Redesigning a minibinder against a Chitinophaga DinB family protein

The starting design is a 65-residue minibinder that lays its second helix across a DinB family protein from Chitinophaga, with its third helix and tail against a long target loop.

Target: MKNELLAELDKNSEELFRLLSSFSHEAFNAVPFPGSWTPGQVAKHLSMSETGVAEVLFGNTRPTERPANEQVPAIRATFLDFDIKFKSPDVIDPRMQEYFQEKLIASFRDSREKLRKAIGELDLTETVADFEFPGFGFLTRQEMINFAIVHSIRHTRQLKNIAEKVLS

Starting binder: PLAFFFRLHGWTKPQVYLYLFMLRFFYFNAPAEDEERRRRLRRLYDEVVRLAEENGYFDDDDFAR

Structure prediction before any mutation:
């Protein structure tokens, strides 16, 4: 379980950070097509989301009274279904601005390392007690980690599509 | 929902962000026939946004607001 999660996270990390670094500074902050986030907005979204997950993982837990992986298939199916719509303009969208590409990437790497540390060091069968996950309820650490991984995979695909359009 | 957590007591900005993102996600992806679920998610989202704004979670330039 831990080795599979670490391998999946590390595989995604290699591709994700390669993609983020591949954009020119201008392209990193340019809207690639109408209605799309910039690569900078995608990176900010992921960085903030994964920081939130990491903080929750290191918080208080309780013993789990169900299979610890019970919601993993639903979480994975939900976020790996690329027909599901995530985006419309909203108050919590990352601000469109000139992100400092290298600084944002470095900050995101730091968040990713905290997530990696949680996978390696914590009891992944325990239920997170301090955060009810909308749509899923109180999740185990491994369920939260699966969310973070598949959410990142989804946005990595988004970044690939942006790169194909703007970098050719 | 955890009503006393809606007062954002002890939540960080990343945790508030994650919670609001997931509420928005489920609002847009609720089954079309489940209007009561969509209404509940929208009300909850609006309330958490209001509380987040009142507690300064939107005071920097991380968000579109």
């Amino acid at each position: 379980m831990k080795n599979e999660l670490l391998a999946e996270l590390d595989k995604n990390s290699e591709e994700l950070f390669r993609l983020l670094s591949s954009f020119s500074h201008e392209a990193f902050n340019a809207v690639p097509f109408p209605g799309s986030w910039t690569p900078g907005q995608v990176a900010k979204h992921l960085s903030m989301s994964e920081t939130g997950v990491a903080e929750v993982l290191f918080g208080n837990t309780r013993p789990t009274e169900r299979p610890a992986n019970e919601q993993v298939p639903a979480i994975r199916a939900t976020f790996l279904d690329f027909d599901i719509k995530f985006k419309s303009p909203d108050v919590i969208d990352p601000r469109m601005q000139e992100y400092f590409q290298e600084k944002l990437i470095a900050s995101f790497r730091d968040s990713r390392e905290k997530l990696r540390k949680a996978i390696g060091e914590l009891d992944l069968t325990e239920t997170v007690a301090d955060f009810e996950f909308p749509g899923f309820g109180f999740l185990t650490r491994q369920e939260m980690i699966n969310f973070a991984i598949v959410h990142s995979i989804r946005h990595t695909r988004q970044l690939k599509n942006i790169a194909e359009k703007v970098l050719s | 929902p955890l009503a006393f957590f809606f007062r954002l007591h002890g939540w960080t900005k990343p945790q508030v962000y994650l919670y609001l993102f997931m509420l928005r996600f489920f609002y847009f992806n609720a089954p079309a026939e489940d209007e009561e679920r969509r209404r509940r998610l929208r009300r909850l989202y609006d309330e958490v946004v209001r509380l987040a704004e009142e507690n300064g979670y939107f005071d920097d330039d991380d968000f579109a607001r």

The binder's second helix reaches from target His45 and Met48 to a hydrophobic patch around Phe131 and Pro134, while its tail follows target Ile92 through Gln97. All structures and effects on binding here come from computation, not experiment. Mutated residues always belong to the binder, and the partners they touch to the target.

Problem: Leu2 rests on target Glu132, and Ala64 shares a backbone hydrogen bond with Asp93. What follows from Leu2 to Arg with Ala64 to Asn?

Solution: Predicted binding is essentially unchanged, so the starting design remains the current lead. Arg2 finds no lasting partner, while Asn64 adds hydrogen bonds to the Pro94 and Met96 backbone, for no net benefit.

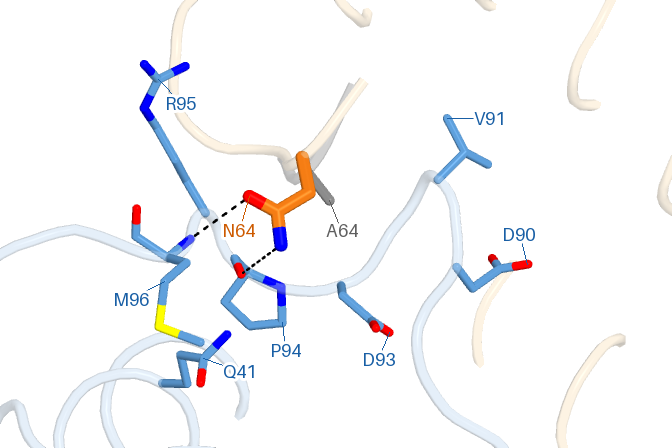
Ala64 to Asn near target Asp93 and Pro94, with the old side chain gray, the new orange and target residues blue. Dashes in these pictures mark polar contacts in a single prediction; only those that persist from model to model count as bonds in the text.

Problem: Arg37 has no stable partner, and Ala64 pairs with target Asp93. How do Arg37 to Leu and Ala64 to Thr fare?

Solution: The mutant ranks about level and is set aside. Thr64 keeps the backbone pairing, as Asn did, suggesting that this side chain matters little.

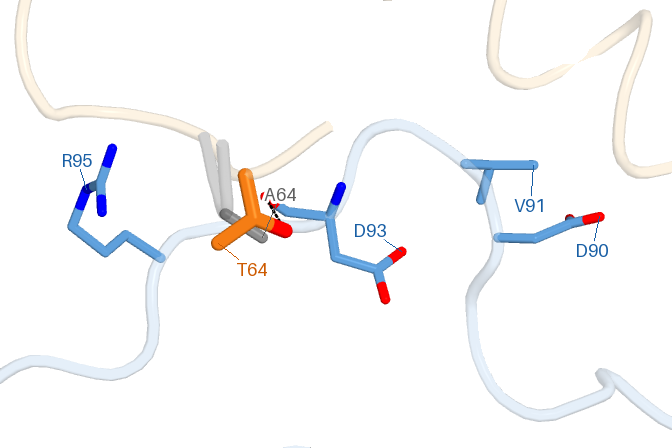
Ala64 to Thr beside target Asp93 and Arg95.

Problem: Phe21 contacts target His45, Phe86 and His151, and Asp61 forms a salt bridge with Arg95. What about Phe21 to Ser with Asp61 to Gly?

Solution: Predicted binding is improved, and this mutant becomes the current lead. Ser21 only grazes the target, and Gly61 bonds to Arg95 through its backbone. Less bulk or a more flexible tail may let the binder settle better, but the effects cannot be separated.

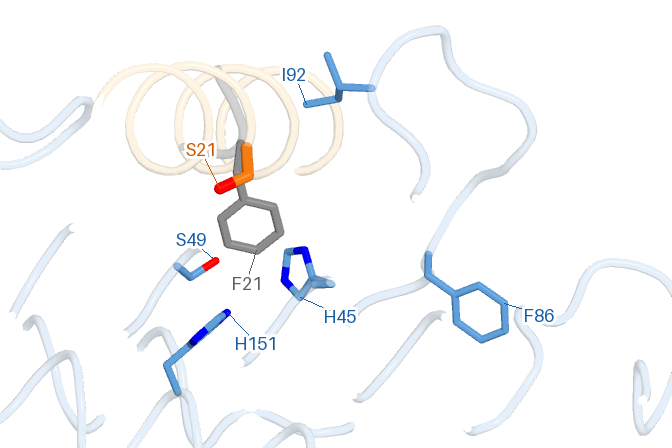
Phe21 to Ser among target His45, Phe86 and His151.

Problem: Pro14 touches target Thr51 and Glu55, and Phe63 touches Met48 and Ile92. What do Pro14 to Val and Phe63 to Ile do?

Solution: The mutant ranks worse. Val14 meets Met48, Thr51 and Gly52, and Ile63 keeps the ring's partners, but binder Arg24 loses its salt bridge to Asp90. The branched replacements may fit less well despite being hydrophobic.

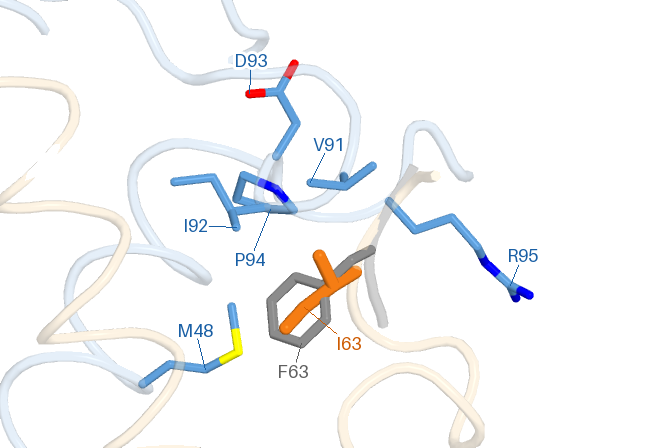
Phe63 to Ile near target Met48 and Ile92.

Problem: Pro14 sits on target Thr51 and Glu55, Gln15 on Val56, and Phe26 between Phe79 and the Pro134 loop. How do Pro14 to Ile, Gln15 to Phe and Phe26 to Tyr compare?

Solution: The predicted loss is large. Phe15 gains contacts, but Ile14 and binder Thr12 leave Glu55, and Tyr26 bonds to the Pro134 backbone while leaving Thr78 and Phe79. Added bulk may unseat the helix.

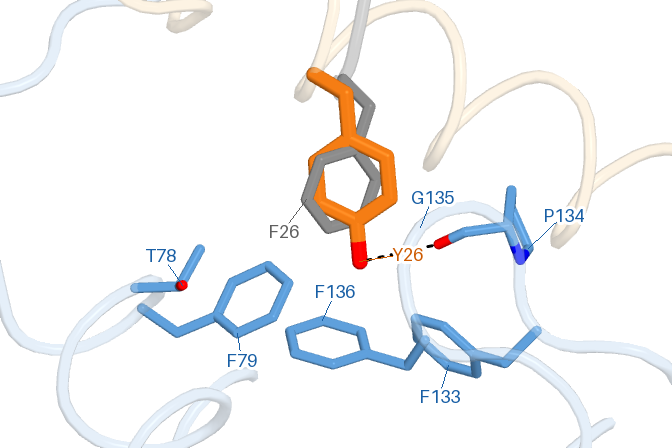
Phe26 to Tyr among target Phe79, Pro134 and Phe136.

Problem: Leu2 touches target Glu132, Lys13 touches Met48, and Met22 meets Phe79, Phe133, Pro134 and Phe147. What comes of Leu2 to Val, Lys13 to Asp and Met22 to Ile?

Solution: The modelled interface improves, and all three mutations enter the current lead. Ile22 lies against Phe131, Phe133 and Pro134, while Val2 and Asp13 make little contact. Isoleucine may suit that hydrophobic loop, or aspartate may stabilize the start of its own helix.

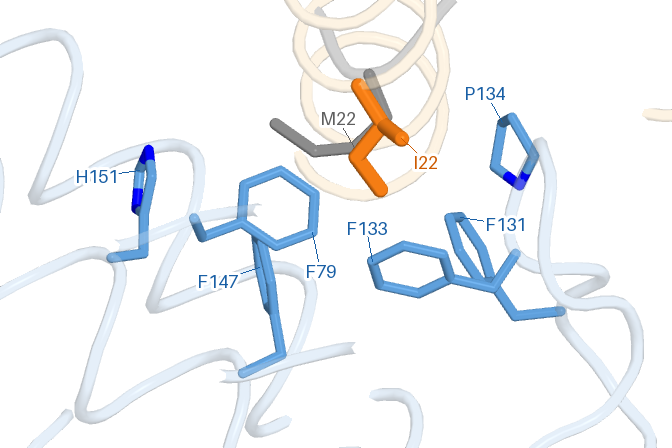
Met22 to Ile beside target Phe131, Phe133 and Pro134.

Problem: Phe25 contacts target Thr78, Phe79 and Arg154, and Ala30 brushes Lys85. What happens with Phe25 to Ile and Ala30 to His?

Solution: Predicted binding is about the same, and the current lead stays. His30 has no regular partner, and Ile25 meets Phe79 and Phe82, so another hydrophobic residue can apparently replace this ring.

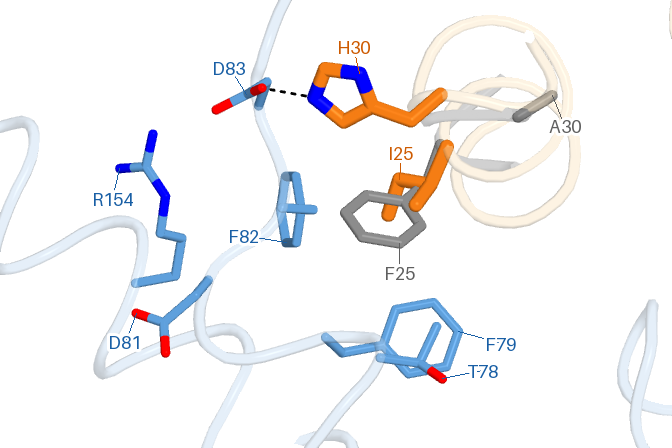
Phe25 to Ile and Ala30 to His, with target Phe79 and Phe82.

Problem: Gln15 hydrogen-bonds to target Glu55, while Glu47 and Asp60 lack stable partners. How do Gln15 to Met, Glu47 to Gln and Asp60 to Leu rank?

Solution: The combination is computed to be unfavorable. Met15 touches Glu55 and Val56 without the hydrogen bond, a plausible cost, though removing two negative charges could also matter.

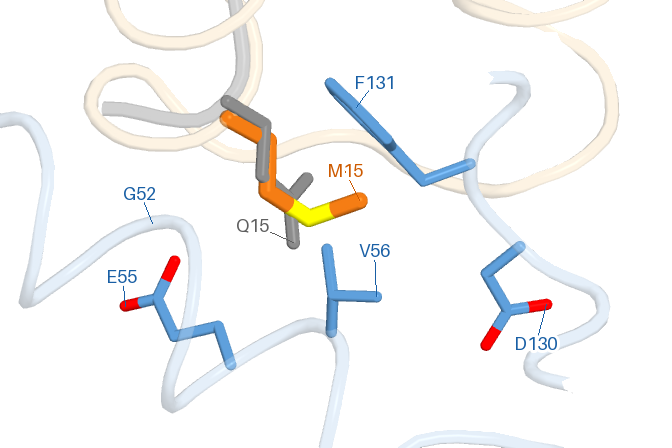
Gln15 to Met beside target Glu55 and Val56.

Problem: Asn29 skims target Ile84, Gly61 bonds to Arg95, and Phe63 lies among Lys44, Met48 and Pro94. What about Asn29 to Gly, Gly61 to Ser and Phe63 to Leu?

Solution: Predicted binding is reduced. Ser61 lacks the Arg95 bond and Leu63 moves to Ile92, suggesting a less well seated tail.

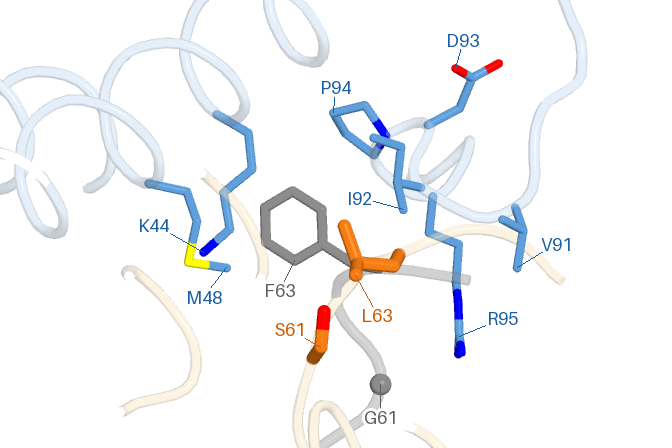
Phe63 to Leu and Gly61 to Ser near target Met48, Ile92 and Arg95.

Problem: Pro14 touches target Met48, Thr51 and Glu55, Ala32 has no regular partner, and Arg42 hydrogen-bonds to Ser88, Pro89 and Asp90. What follows from Pro14 to Ser, Ala32 to Glu and Arg42 to Ala?

Solution: The modelled interface deteriorates. Glu32 gains a salt bridge to Lys87, but Ser14 keeps only Thr51 and Ala42 releases the loop. Those losses probably outweigh the new charge pair.

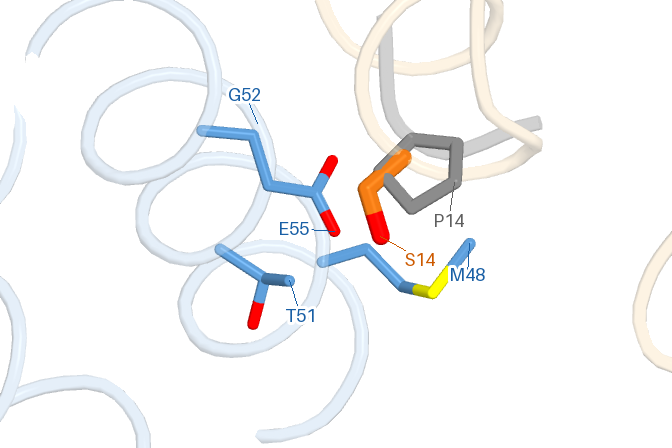
Pro14 to Ser near target Met48, Thr51 and Glu55.

Problem: Pro14 sits as before, and Phe28 lies along target Phe86 through Ser88, with backbone bonds to Lys85 and Phe86. How do Pro14 to Ser and Phe28 to Asp fare?

Solution: They bring a predicted loss. Ser14 again keeps only Thr51, and Asp28 only Lys87. Small polar residues seem to cover these surfaces poorly.

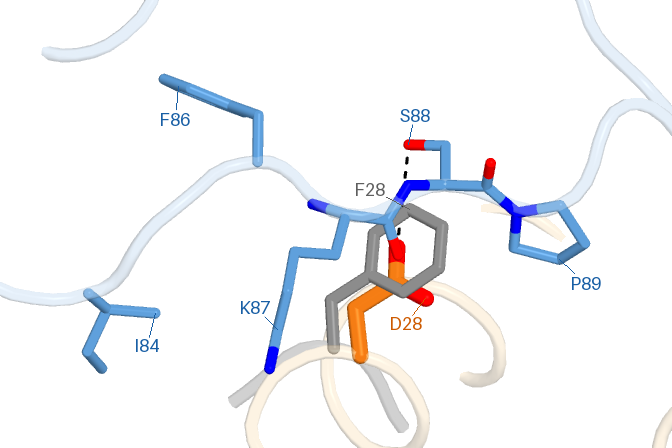
Phe28 to Asp beside target Phe86, Lys87 and Ser88.

Problem: Gln15 bonds to target Glu55, and Phe58 rests on Met48. What do Gln15 to Met and Phe58 to Glu do?

Solution: This mutant ranks worse. Met15 again forgoes the hydrogen bond, and charged Glu58 leaves hydrophobic Met48. Either could be responsible.

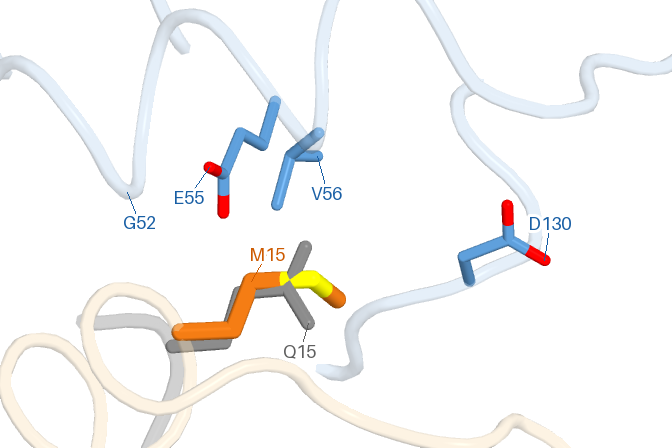
Gln15 to Met near target Gly52, Glu55 and Val56.

Problem: His9 has no lasting partner, and Phe28 lines the target's Phe86 loop. What comes of His9 to Asn with Phe28 to Asp?

Solution: Predicted binding is reduced. Asn9 stays unengaged, while Asp28 loses the backbone bonds and touches just Lys87. With both Asp28 mutants ranking worse, the missing ring is the likelier cause.

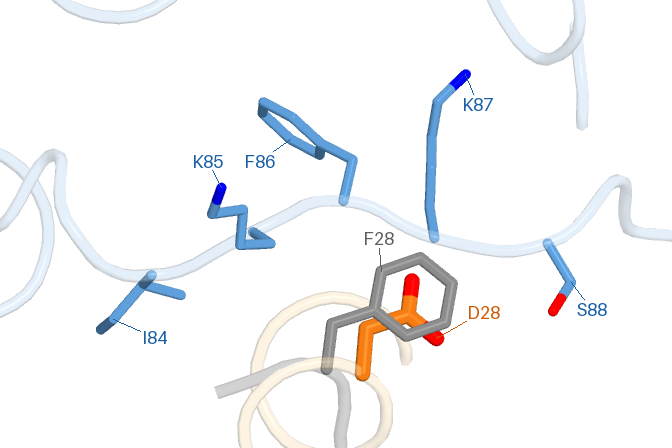
Phe28 to Asp near target Lys85, Phe86 and Lys87.

Problem: Leu20 touches target Ile92, while Asp62 and Arg65 form salt bridges with Lys44 and Asp90, respectively. How do Leu20 to Ile, Asp62 to Gly and Arg65 to Gln compare?

Solution: The modelled interface deteriorates sharply. Ile20 keeps Ile92 and Gln65 moves to Lys44 and Met48, but both salt bridges vanish, along with the bonds from position 62 to Arg95 and Gln97. The charged residues probably anchor the tail.

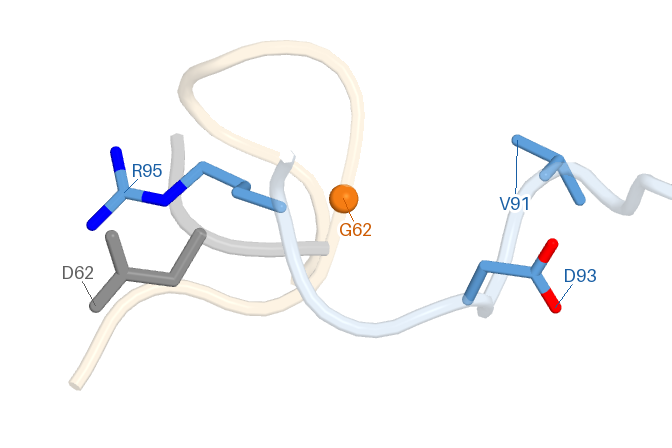
Asp62 to Gly near target Val91 and Arg95, with the old binder laid onto the new pose.

Problem: Tyr17 hydrogen-bonds to target His45 and touches Met48 and Ile92, while Phe63 meets Lys44, Met48 and Pro94. What about Tyr17 to His with Phe63 to Val?

Solution: The pair is computed to be unfavorable. His17 still bonds to His45 but misses Ile92, and Val63 touches only Arg95. The smaller side chains may underfill this region.

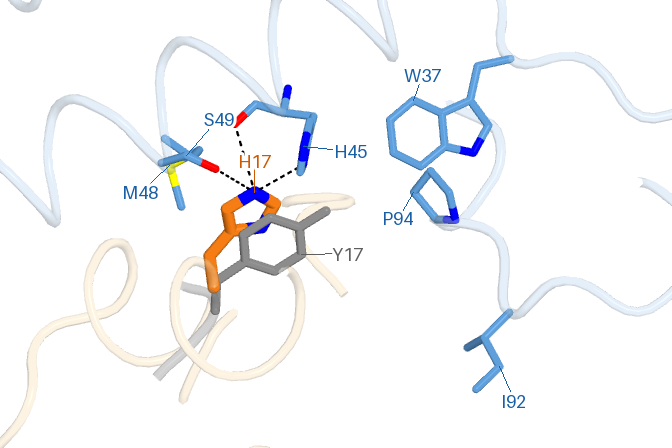
Tyr17 to His among target His45, Met48 and Ile92.

Problem: Gln15 bonds to target Glu55, Tyr17 bonds to His45, and Phe26 contacts Thr78, Pro134 and Phe136. What follows from Gln15 to Met, Tyr17 to Phe and Phe26 to Ala?

Solution: Predicted binding is greatly reduced. Both hydrogen bonds disappear, Ala26 scarcely reaches the target, and the binder shifts position, perhaps because several anchors weaken at once.

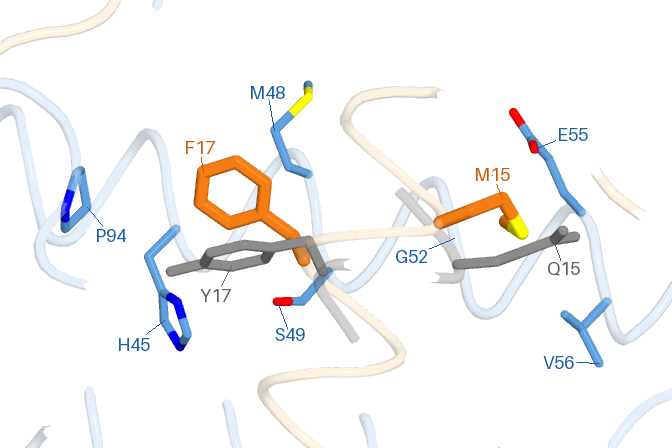
Tyr17 to Phe and Gln15 to Met, with target His45, Met48 and Glu55.

Problem: Tyr19 lies on target Phe131 and Pro134, and Phe26 spans Thr78, Pro134 and Phe136. How do Tyr19 to Lys and Phe26 to Leu fare?

Solution: The mutant ranks far worse. Lys19 keeps both partners and bonds to the Glu132 backbone, while Leu26 retains only Pro134. This patch appears to prefer broad rings, though neither mutation is tested alone.

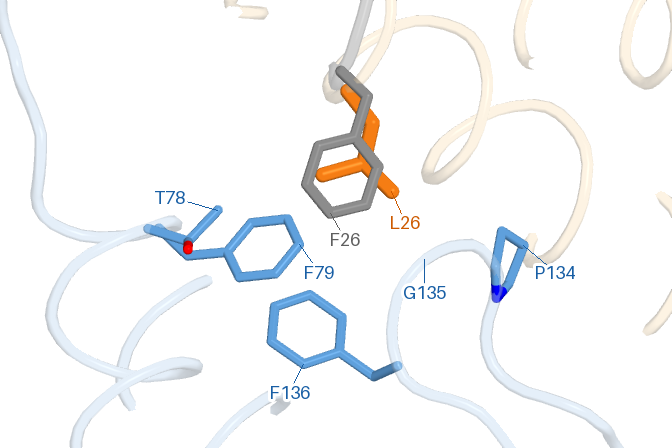
Phe26 to Leu among target Thr78, Pro134 and Phe136.

The best design carries Leu2 to Val, Lys13 to Asp, Phe21 to Ser, Met22 to Ile and Asp61 to Gly. Its interface is confidently modelled, with a large predicted gain over the start.

Final binder: PVAFFFRLHGWTDPQVYLYLSILRFFYFNAPAEDEERRRRLRRLYDEVVRLAEENGYFDDGDFAR

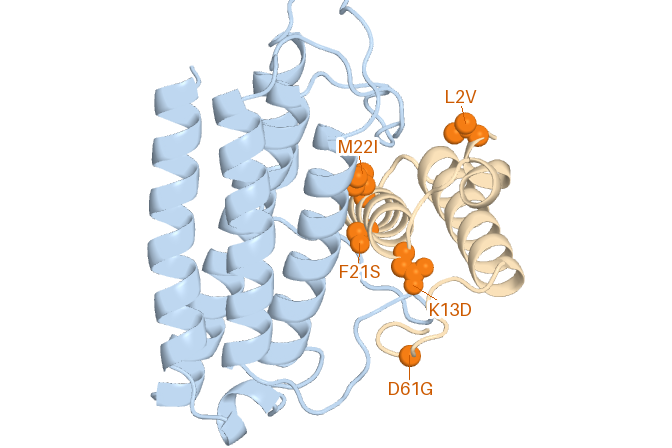
The final complex, with the target pale blue, the binder pale orange and mutated side chains as orange spheres.

Because mutations come in groups, preferences at single positions are inferences. The predictions favor a hydrophobic face of binder Leu18, Tyr19, Ile22 and Phe26 against the target's Phe131 through Phe136 loop, binder Phe28 along target Phe86, and binder Pro14, Phe58 and Phe63 around target Met48. Binder position 21 can be small, 25 accepts Phe or Ile, and 64 accepts Ala, Asn or Thr.

They also favor polar anchors: binder Gln15 with target Glu55, Tyr17 with His45, Arg42 with the Ser88 loop, Asp62 with Lys44 and Arg65 with Asp90, alongside glycine at binder position 61. They disfavor replacing binder Pro14 or Phe26, shrinking the rings at 28 and 63, and giving up those anchors, even when new contacts appear elsewhere.